The site to be bound on this DNA-binding response regulator posed a problem of mixed chemistry. A helix and its neighbouring loops displayed phenylalanine rings and small nonpolar residues among charged side chains of both signs, so a binder had to cover a greasy surface while accommodating the charges around it.

The target sequence, possibly a single domain of the protein, was: MLILLVEDEERIAAFVSKGLQAEGYSCVRARDSGEALALARTEPIDLVVLDLVLPDGSGLDVLTALRGFKAGLPVLILTALDDVSSRVRGLDAGADDYLGKPFDFDELLARIRALLRRDQASGVELRAGTLRLDLREHAASSTSGRADLTVRESALLEYFLRHPNHVVTRTQISSGVWPYDSFSDSNVVDVYVGYLRRKVPWPADVRIETVRGAGYRLRVS

The starting design, a minibinder of 66 residues, was: DRREIERELFESYIRLIMYLLQAFGVDDDDDDDDGDGELSNEITRMIYRIVYRIYKEALREARRNQ

Computed backbone of the complex, before any changes:
């Protein structure tokens, strides 16, 4: 597992890298956005730890670029910009998780493990009707087409595919898909359901229904 | 200022870890040989665990003292 650490501050970078290496991860560091994008294009990066404040620009631009050519690459934001609007912007740009500085290393490690666990613990493919989800590639497909999903979009669709035809509450979804986040009272579930409705090539026999006052349901006819 | 105290504790925690890694010979100074990393990794994890306990206790005391 190769982690790209995008961090300008030497002491923080050394601290994170050494700790992750001791846990069996390989690390490569980028000091700025240009180096981060170059490494992400040329190296087999499995996860990115990304500071939003970089000397040559904004880490959000890096995130947006990564989503353009590696939509399924897990991205954890690790930054001192920890106000609500910065968190919302990071997640709206497609980050899979967000952790503020100062942070606990055990918490960072737990979040990295959770983001990486999806590719290793699950079977390769889930299905409902004619809809398929490739858990390794984070790709949804049907006779209507194919769409590449982010790690969190894939996790949300997986959650629905494991509970077909059952009404699931926003709290159940939040706990199952974002178990380590502190923003479980936000609209994140509704935002990501919207992303899935727009991105997934829904066949005629599968859809996500809103169940007014209760939550959502994956309807499989 | 509580934020400043907690930031200083975090920075001190990181400095202590880096010092101990160097003192035990497991720091970043060209352990570029990928070899015998198992013992070095075990020592590193132990240092992180021990110093983390010290840091958390200091943080709790700082928060209790306002």
């Amino acid at each position: 597992m190769l982690i790209l650490l995008v961090e300008d501050e030497e002491r923080i970078a050394a601290f994170v890298s050494k700790g992750l290496q001791a846990e069996g991860y390989s690390c490569v560091r980028a000091r700025d956005s240009g180096e981060a994008l170059a490494l992400a294009r040329t190296e087999p990066i499995d996860l990115v730890v990304l500071d939003l404040v970089l000397p040559d620009g904004s880490g959000l631009d890096v995130l947006t670029a990564l989503r353009g050519f590696k939509a399924g690459l897990p991205v954890l934001i690790l930054t001192a910009l920890d106000d609500v609007s910065s968190r919302v912007r990071g997640l709206d740009a497609g980050a899979d998780d967000y952790l503020g500085k100062p942070f606990d290393f055990d918490e960072l490690l737990a979040r990295i493990r959770a983001l990486l666990r999806r590719d290793q613990a699950s079977g390769v493919e889930l299905r409902a009707g004619t809809l398929r989800l490739d858990l390794r590639e984070h790709a949804a497909s049907s006779t209507s087409g194919r769409a590449d999903l982010t790690v969190r979009e894939s996790a949300l669709l997986e959650y629905f595919l494991r509970h077909p035809n059952h009404v699931v509450t926003r709290t159940q979804i939040s706990s199952g898909v974002w178990p380590y986040d502190s923003f479980s009272d936000s609209n994140v579930v509704d935002v990501y359901v919207g992303y899935l409705r727009r991105k997934v090539p829904w066949p005629a026999d599968v859809r996500i229904e809103t169940v007014r006052g209760a939550g959502y349901r994956l309807r499989v006819s | 200022d509580r934020r400043e105290i907690e930031r200083e504790l975090f920075e001190s925690y990181i400095r202590l870890i880096m010092y101990l890694l160097q003192a035990f010979g497991v720091d970043d100074d060209d352990d570029d040989d990928d070899g015998d990393g198992e013992l070095s990794n075990e020592i590193t994890r132990m240092i992180y665990r021990i110093v983390y306990r010290i840091y958390k206790e200091a943080l709790r005391e700082a928060r209790r003292n306002q």

All structures and outcomes described here were computed predictions, and none was tested by experiment.

The starting binder met the target with two helices and the loop between them. Its first helix laid Tyr13, Ile14, Ile17 and Met18 around target Phe15, while its loop reached target Lys18. Its second helix ran from target Ala22, past Gly19 and Phe15, to Asp104.

## Phe10Trp and Arg15Asp

The model suggested that Phe10Trp and Arg15Asp together enhanced recognition of the target. Both lay in the binder's first helix. Phe10 had rested against target Pro102 and Phe103. The larger tryptophan kept those contacts, reached target Ile12 and Lys101, and formed a hydrogen bond to the Phe103 backbone. Binder Arg15 had placed a positive charge beside target Arg11, and aspartate replaced that repulsion with a salt bridge. Either change could have accounted for the gain, and both were carried forward.

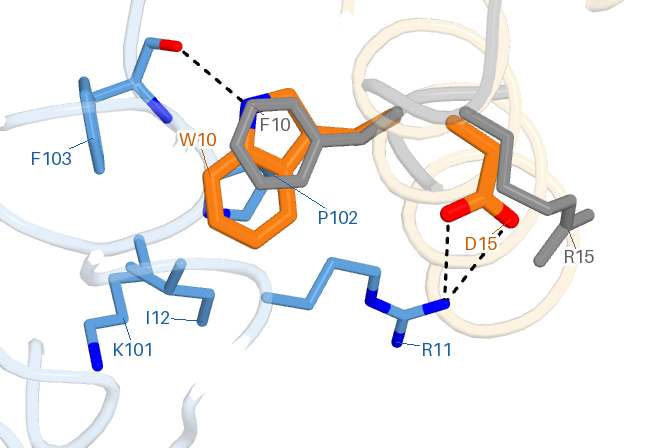
Phe10Trp and Arg15Asp with target Arg11, Ile12, Lys101, Pro102 and Phe103, showing old side chains in gray, new ones in orange and target residues in blue. Throughout, dashed lines are the polar contacts of just the one model drawn; some don't hold up in repeat predictions, and the text doesn't count them.

## Thr44Glu

The Thr44Glu mutant was dropped, as it was predicted to bind far worse than the best design so far. Thr44, in the binder's second helix, had lain against target Ala22, and with glutamate the binder could no longer be placed reliably. A long, charged side chain was probably ill suited to facing a methyl group, particularly with target Glu23 nearby.

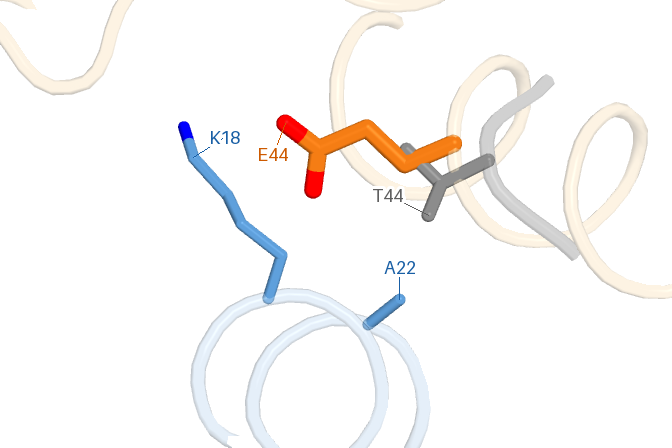
Thr44Glu with target Lys18 and Ala22.

## Arg7Lys and Leu21Gln

Set against the best design so far, the mutant with Arg7Lys and Leu21Gln was a far weaker binder in the model. In the first helix, Arg7 had only grazed target Ala80, and lysine found no lasting partner. Leu21 had leaned on target Lys18, which glutamine scarcely reached. Elsewhere, binder Trp10 lost its contact with target Lys101 and its hydrogen bond to Phe103, and binder Met18 parted from target Ala14. Leucine may have better suited the hydrocarbon stem of Lys18, although neither change was tested alone.

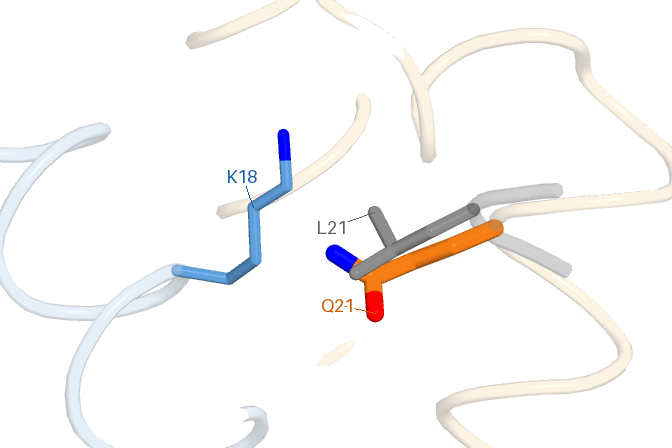
Leu21Gln with target Lys18.

## Arg7Lys and Arg45Gln

Introduced together, Arg7Lys and Arg45Gln were a setback for predicted binding. Lys7 again gave up the faint contact with target Ala80. In the second helix, Gln45 preserved the arginine's hydrogen bond to the backbone of target Ala22 and its contact with Glu23, and even added a hydrogen bond to that glutamate. The contacts therefore did not explain the decline, though removing a positive charge near an acidic residue may have contributed.

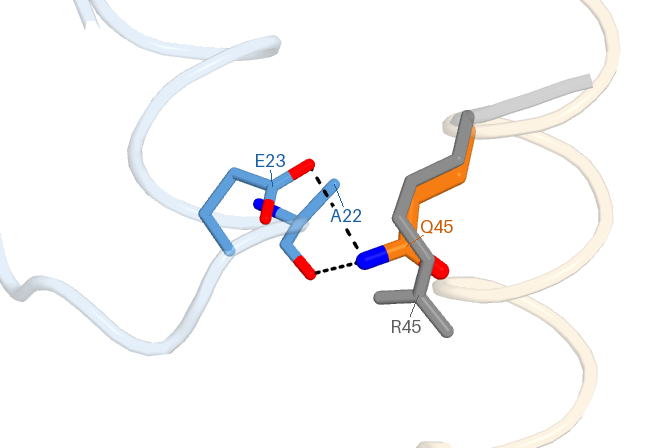
Arg45Gln with target Ala22 and Glu23.

## Ile14Tyr

Ile14Tyr rendered the binder far less potent in the prediction. Ile14 had sat in the first helix against target Arg11 and Phe15, whereas the mutant had no dependable bound arrangement. The likely inference was that a rigid phenol ring was too bulky for this space.

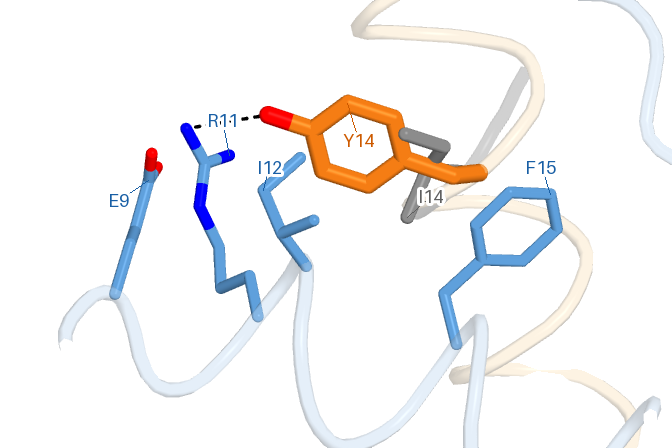
Ile14Tyr with target Glu9, Arg11, Ile12 and Phe15.

## Ile14Leu and Tyr48Asp

Here Ile14Leu and Tyr48Asp sharply lowered computed binding. Tyr48, in the second helix, had covered target Phe15, Gly19 and Phe105 and formed hydrogen bonds to the backbone of the first two. The mutant complex was too uncertain for new contacts to be assigned. Exchanging a ring for a short carboxylate on a nonpolar patch was plausibly costly, but leucine's different branching beside target Phe15 could also have mattered.

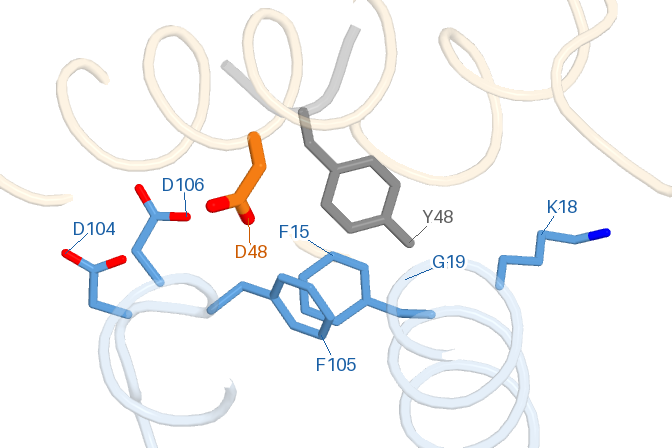
Tyr48Asp with target Phe15, Lys18, Gly19 and Asp104 to Asp106.

## Glu11Tyr and Tyr48Phe

Modelling indicated that Glu11Tyr with Tyr48Phe improved recognition of the target. In the first helix, Glu11 had formed a salt bridge with target Arg11. Tyrosine gave up that pairing but spread across target Glu9, Arg11 and Ile12, with a hydrogen bond to Glu9. Binder Phe48, lacking a hydroxyl, lost the hydrogen bonds to the target backbone while its ring stayed on Phe15, Gly19 and Phe105. Those polar links thus appeared dispensable in this combination, although the gain could not be assigned to either change. Both were carried forward.

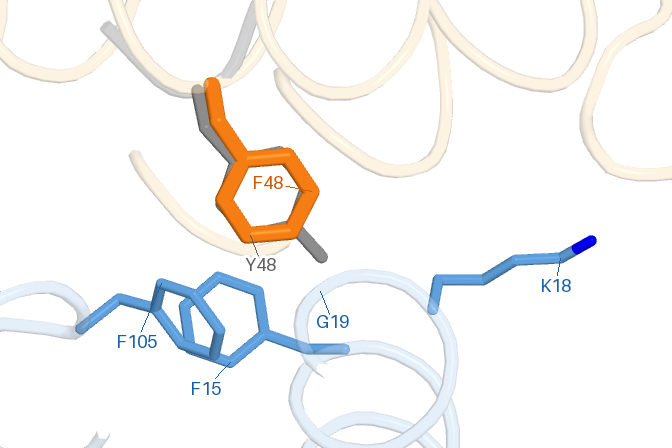
Tyr48Phe with target Phe15, Lys18, Gly19 and Phe105.

## Trp10Arg

The Trp10Arg mutant was discarded, with far worse predicted binding. Trp10 had spanned target Ile12 and Lys101 to Phe103, and with arginine the model found no convincing placement for the binder. Arginine can also donate hydrogen bonds, but its flexible, charged side chain presumably could not replace the broad nonpolar face of the indole.

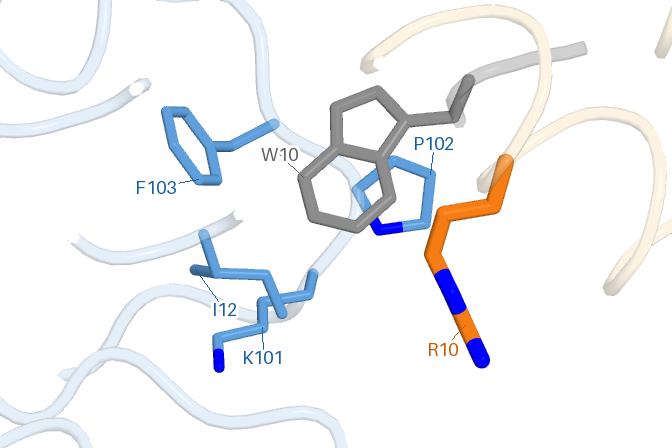
Trp10Arg with target Ile12, Lys101, Pro102 and Phe103.

## Ile14Arg

Compared with the best design so far, the Ile14Arg mutant was expected to be a much weaker binder. Isoleucine's contact with target Phe15 gave way to a poorly defined complex. Arginine would have brought length and charge into a nonpolar cluster close to target Arg11, and either property could have disrupted it.

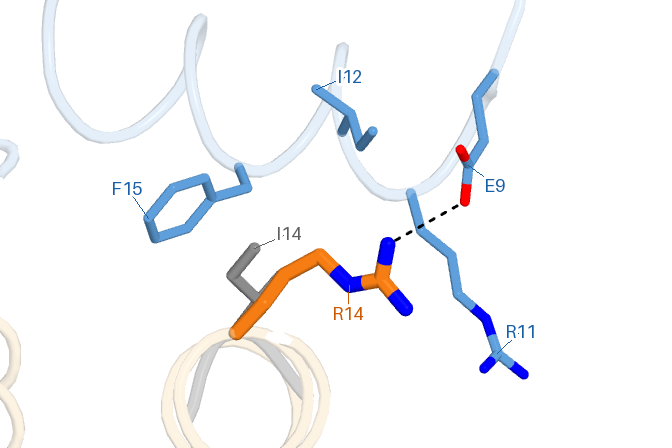
Ile14Arg with target Glu9, Arg11, Ile12 and Phe15.

## Asn41Asp and Arg45Asn

Brought into the second helix, Asn41Asp and Arg45Asn set modelled binding back. Asp41 touched target Ala22 as asparagine had done. Asn45, however, lost the arginine's hydrogen bond to the Ala22 backbone and only skimmed that residue and target Glu23. Insufficient reach at position 45 was a reasonable explanation, although the new negative charge at position 41 may have shared the blame.

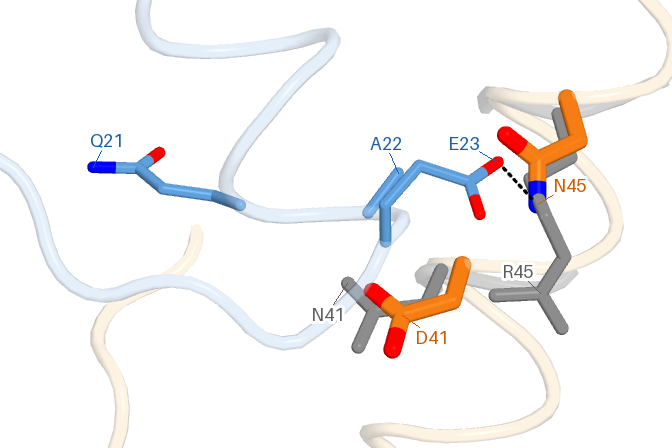
Arg45Asn and Asn41Asp with target Gln21, Ala22 and Glu23.

## Ile14Met

Ile14Met made the binder less potent, according to the model. Methionine kept the contact with target Phe15 and added one with Ile12, but binder Tyr11 lost its hold on that same Ile12, and binder Met18 came away from Phe15. The longer side chain seemed to gain its contact at its neighbours' expense, suggesting that shape mattered here as well as hydrophobicity.

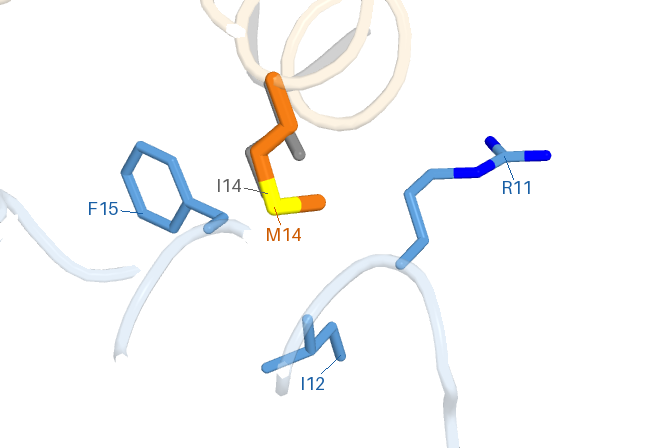
Ile14Met with target Arg11, Ile12 and Phe15.

## Thr44Phe and Phe48Met

In this mutant, Thr44Phe and Phe48Met greatly reduced predicted binding. Phe44 extended beyond the threonine's partner, target Ala22, to Lys18 and Gly19. Met48 retained target Phe15 and Phe105 but relinquished Gly19. Binder Ile17 also lost target Phe15, and binder Arg45 lost target Glu23. Moving the aromatic bulk by one helical turn may have altered how both helices were seated, though the two changes could not be separated.

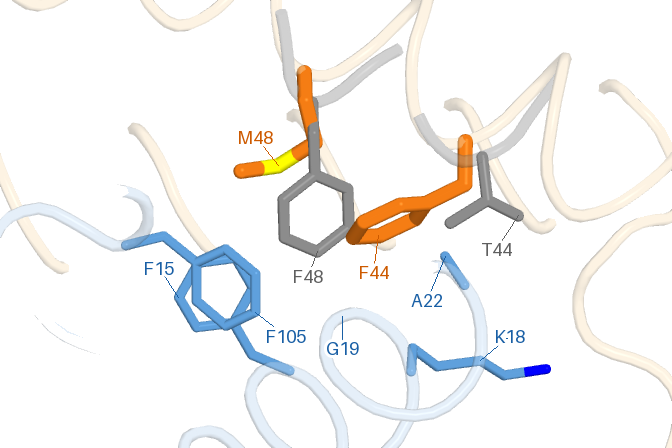
Phe48Met and Thr44Phe with target Phe15, Lys18, Gly19, Ala22 and Phe105.

## Phe48Val

The model suggested that Phe48Val severely hindered recognition of the target. Where the ring had covered target Phe15, Gly19 and Phe105, valine made only glancing contact with the two phenylalanines. Glycine has no side chain and leaves a hollow on a helix surface, and valine was probably too short to fill it.

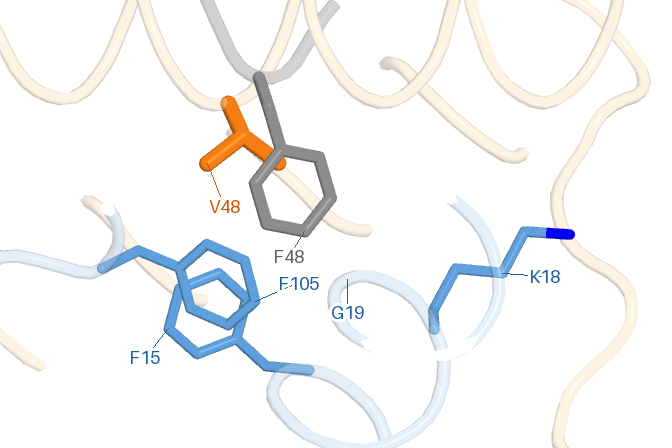
Phe48Val with target Phe15, Lys18, Gly19 and Phe105.

## Asp28Asn

The Asp28Asn mutant brought no clear gain or loss in predicted binding and was not retained. This binder loop residue only brushed target Lys18 in either form, so its charge apparently contributed little.

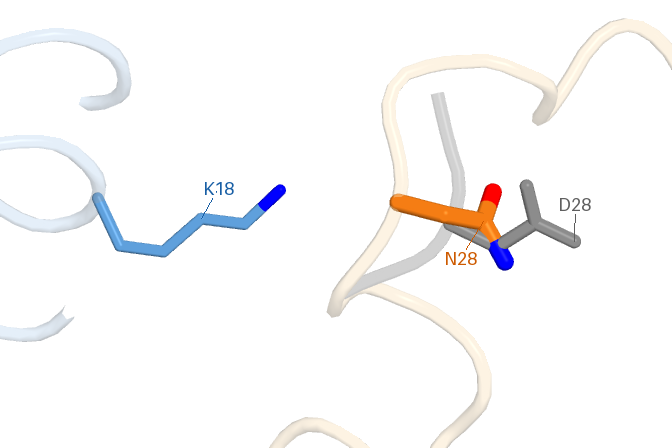
Asp28Asn with target Lys18.

## Ile14Thr and Asn41Phe

Relative to the best design so far, the mutant with Ile14Thr and Asn41Phe was computed to be a far weaker binder. Thr14 still met target Phe15, and Phe41 kept the contact with target Ala22 while adding Gln21, so the contacts offered no clear explanation. A smaller, more polar residue beside Phe15 may have been unfavourable, as may the added bulk at binder position 41.

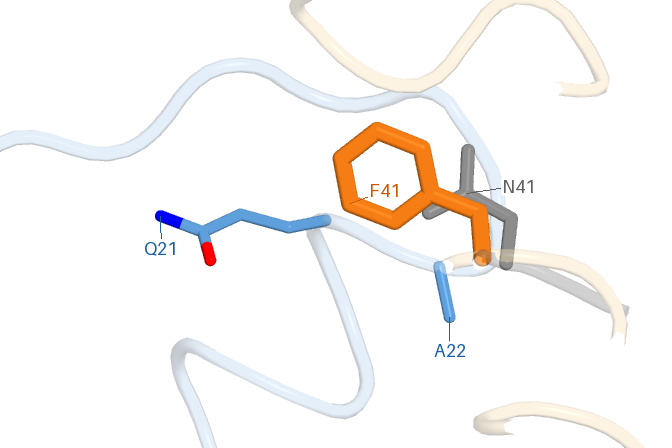
Asn41Phe with target Gln21 and Ala22.

## Val26Ala and Asp28Ala

Introduced into the binder's loop, Val26Ala and Asp28Ala were essentially neutral for modelled binding. The backbone hydrogen bond from position 26 to target Lys18 gave way to a marginal contact, and position 28 remained at the fringe of the same lysine. Neither original side chain appeared essential, and the changes were not carried forward.

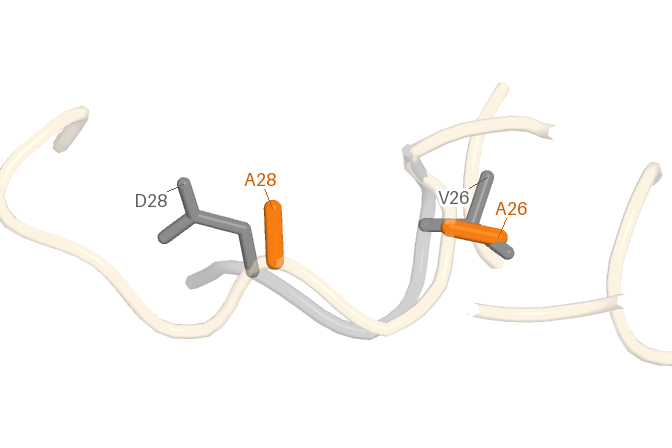
Val26Ala and Asp28Ala, with no target residue near enough to be drawn.

## Tyr52Thr

Tyr52Thr rendered the binder more potent in the prediction. In the second helix, threonine lost the tyrosine's hydrogen bond to target Asp104 but still rested against that residue. Meanwhile, binder Tyr13 gained a contact with target Asp104 and a hydrogen bond to the Phe105 backbone, and the loop's backbone hydrogen bond to target Lys18 moved from Val26 to Asp27. The smaller residue may have made room for Tyr13 to engage the target. This mutant became the best design so far.

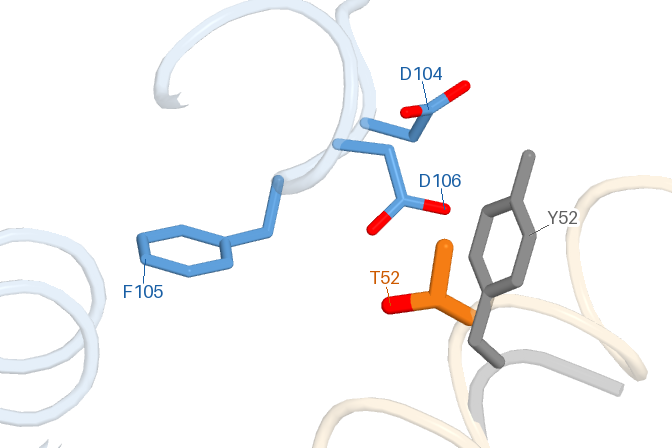
Tyr52Thr with target Asp104, Phe105 and Asp106.

## Met18Tyr and Thr52Phe

Here Met18Tyr and Thr52Phe lowered expected binding by a wide margin. In the first helix, Tyr18 kept the methionine's contacts with target Ala14 and Phe15 and added hydrogen bonds to their backbone. Phe52 reached beyond target Asp104 to Phe15 and Phe105. Binder Val26 regained its hydrogen bond to target Lys18, and binder Lys56 formed a salt bridge with target Asp104.

Against these gains, binder Tyr13 lost its links to target Asp104 and Phe105, and binder Asp29 lost a salt bridge with target Lys18. This was consistent with a ring at position 52 obstructing Tyr13, although Tyr18 may also have strained the fit.

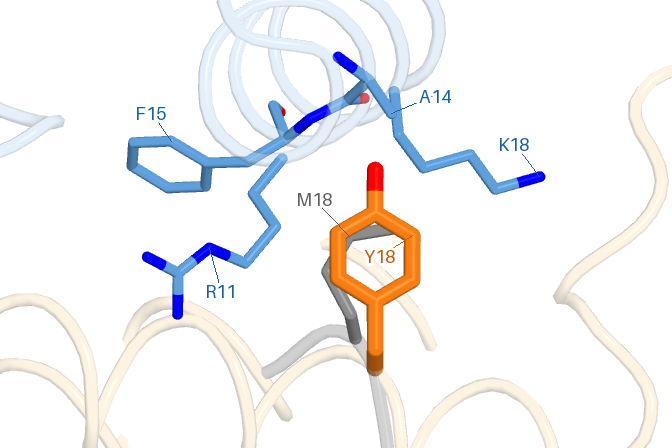
Met18Tyr with target Arg11, Ala14, Phe15 and Lys18.

## What the predictions favoured

The best design overall combined Phe10Trp, Glu11Tyr, Arg15Asp, Tyr48Phe and Tyr52Thr, and was predicted to bind far better than the starting design, through a confidently modelled interface.

Its sequence was: DRREIERELWYSYIDLIMYLLQAFGVDDDDDDDDGDGELSNEITRMIFRIVTRIYKEALREARRNQ

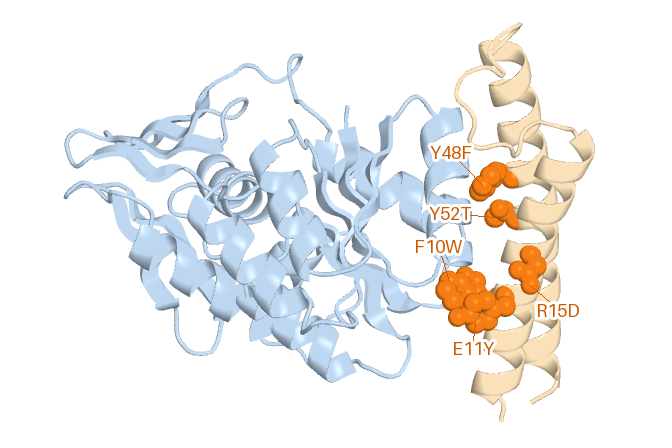
The whole final complex, with the target in pale blue, the binder in pale orange and side chains that differ from the start as orange spheres.

The predictions favoured a closely fitted nonpolar core around target Phe15, supplied by binder Tyr13, Ile14, Ile17, Met18 and Phe48. Position 14 did best with isoleucine, and position 48 with an aromatic ring lying over target Gly19 and Phe105. Beside this core, the preferred design set Trp10 against target Lys101 to Phe103, Tyr11 against target Glu9 and Ile12, and an acidic Asp15 opposite target Arg11, although each arrived with a second change. A small residue at position 52 was favoured, and the best design retained a compact Thr44 and a long Arg45 at target Ala22 and Glu23, as well as Leu21 on target Lys18. Loop positions 26 and 28 tolerated the changes tried.

The predictions argued against arginine at binder positions 10 and 14, glutamate at 44, longer or bulkier side chains at 14, and loss of the ring at 48. They also disfavoured mutants that won new contacts while displacing those of their neighbours.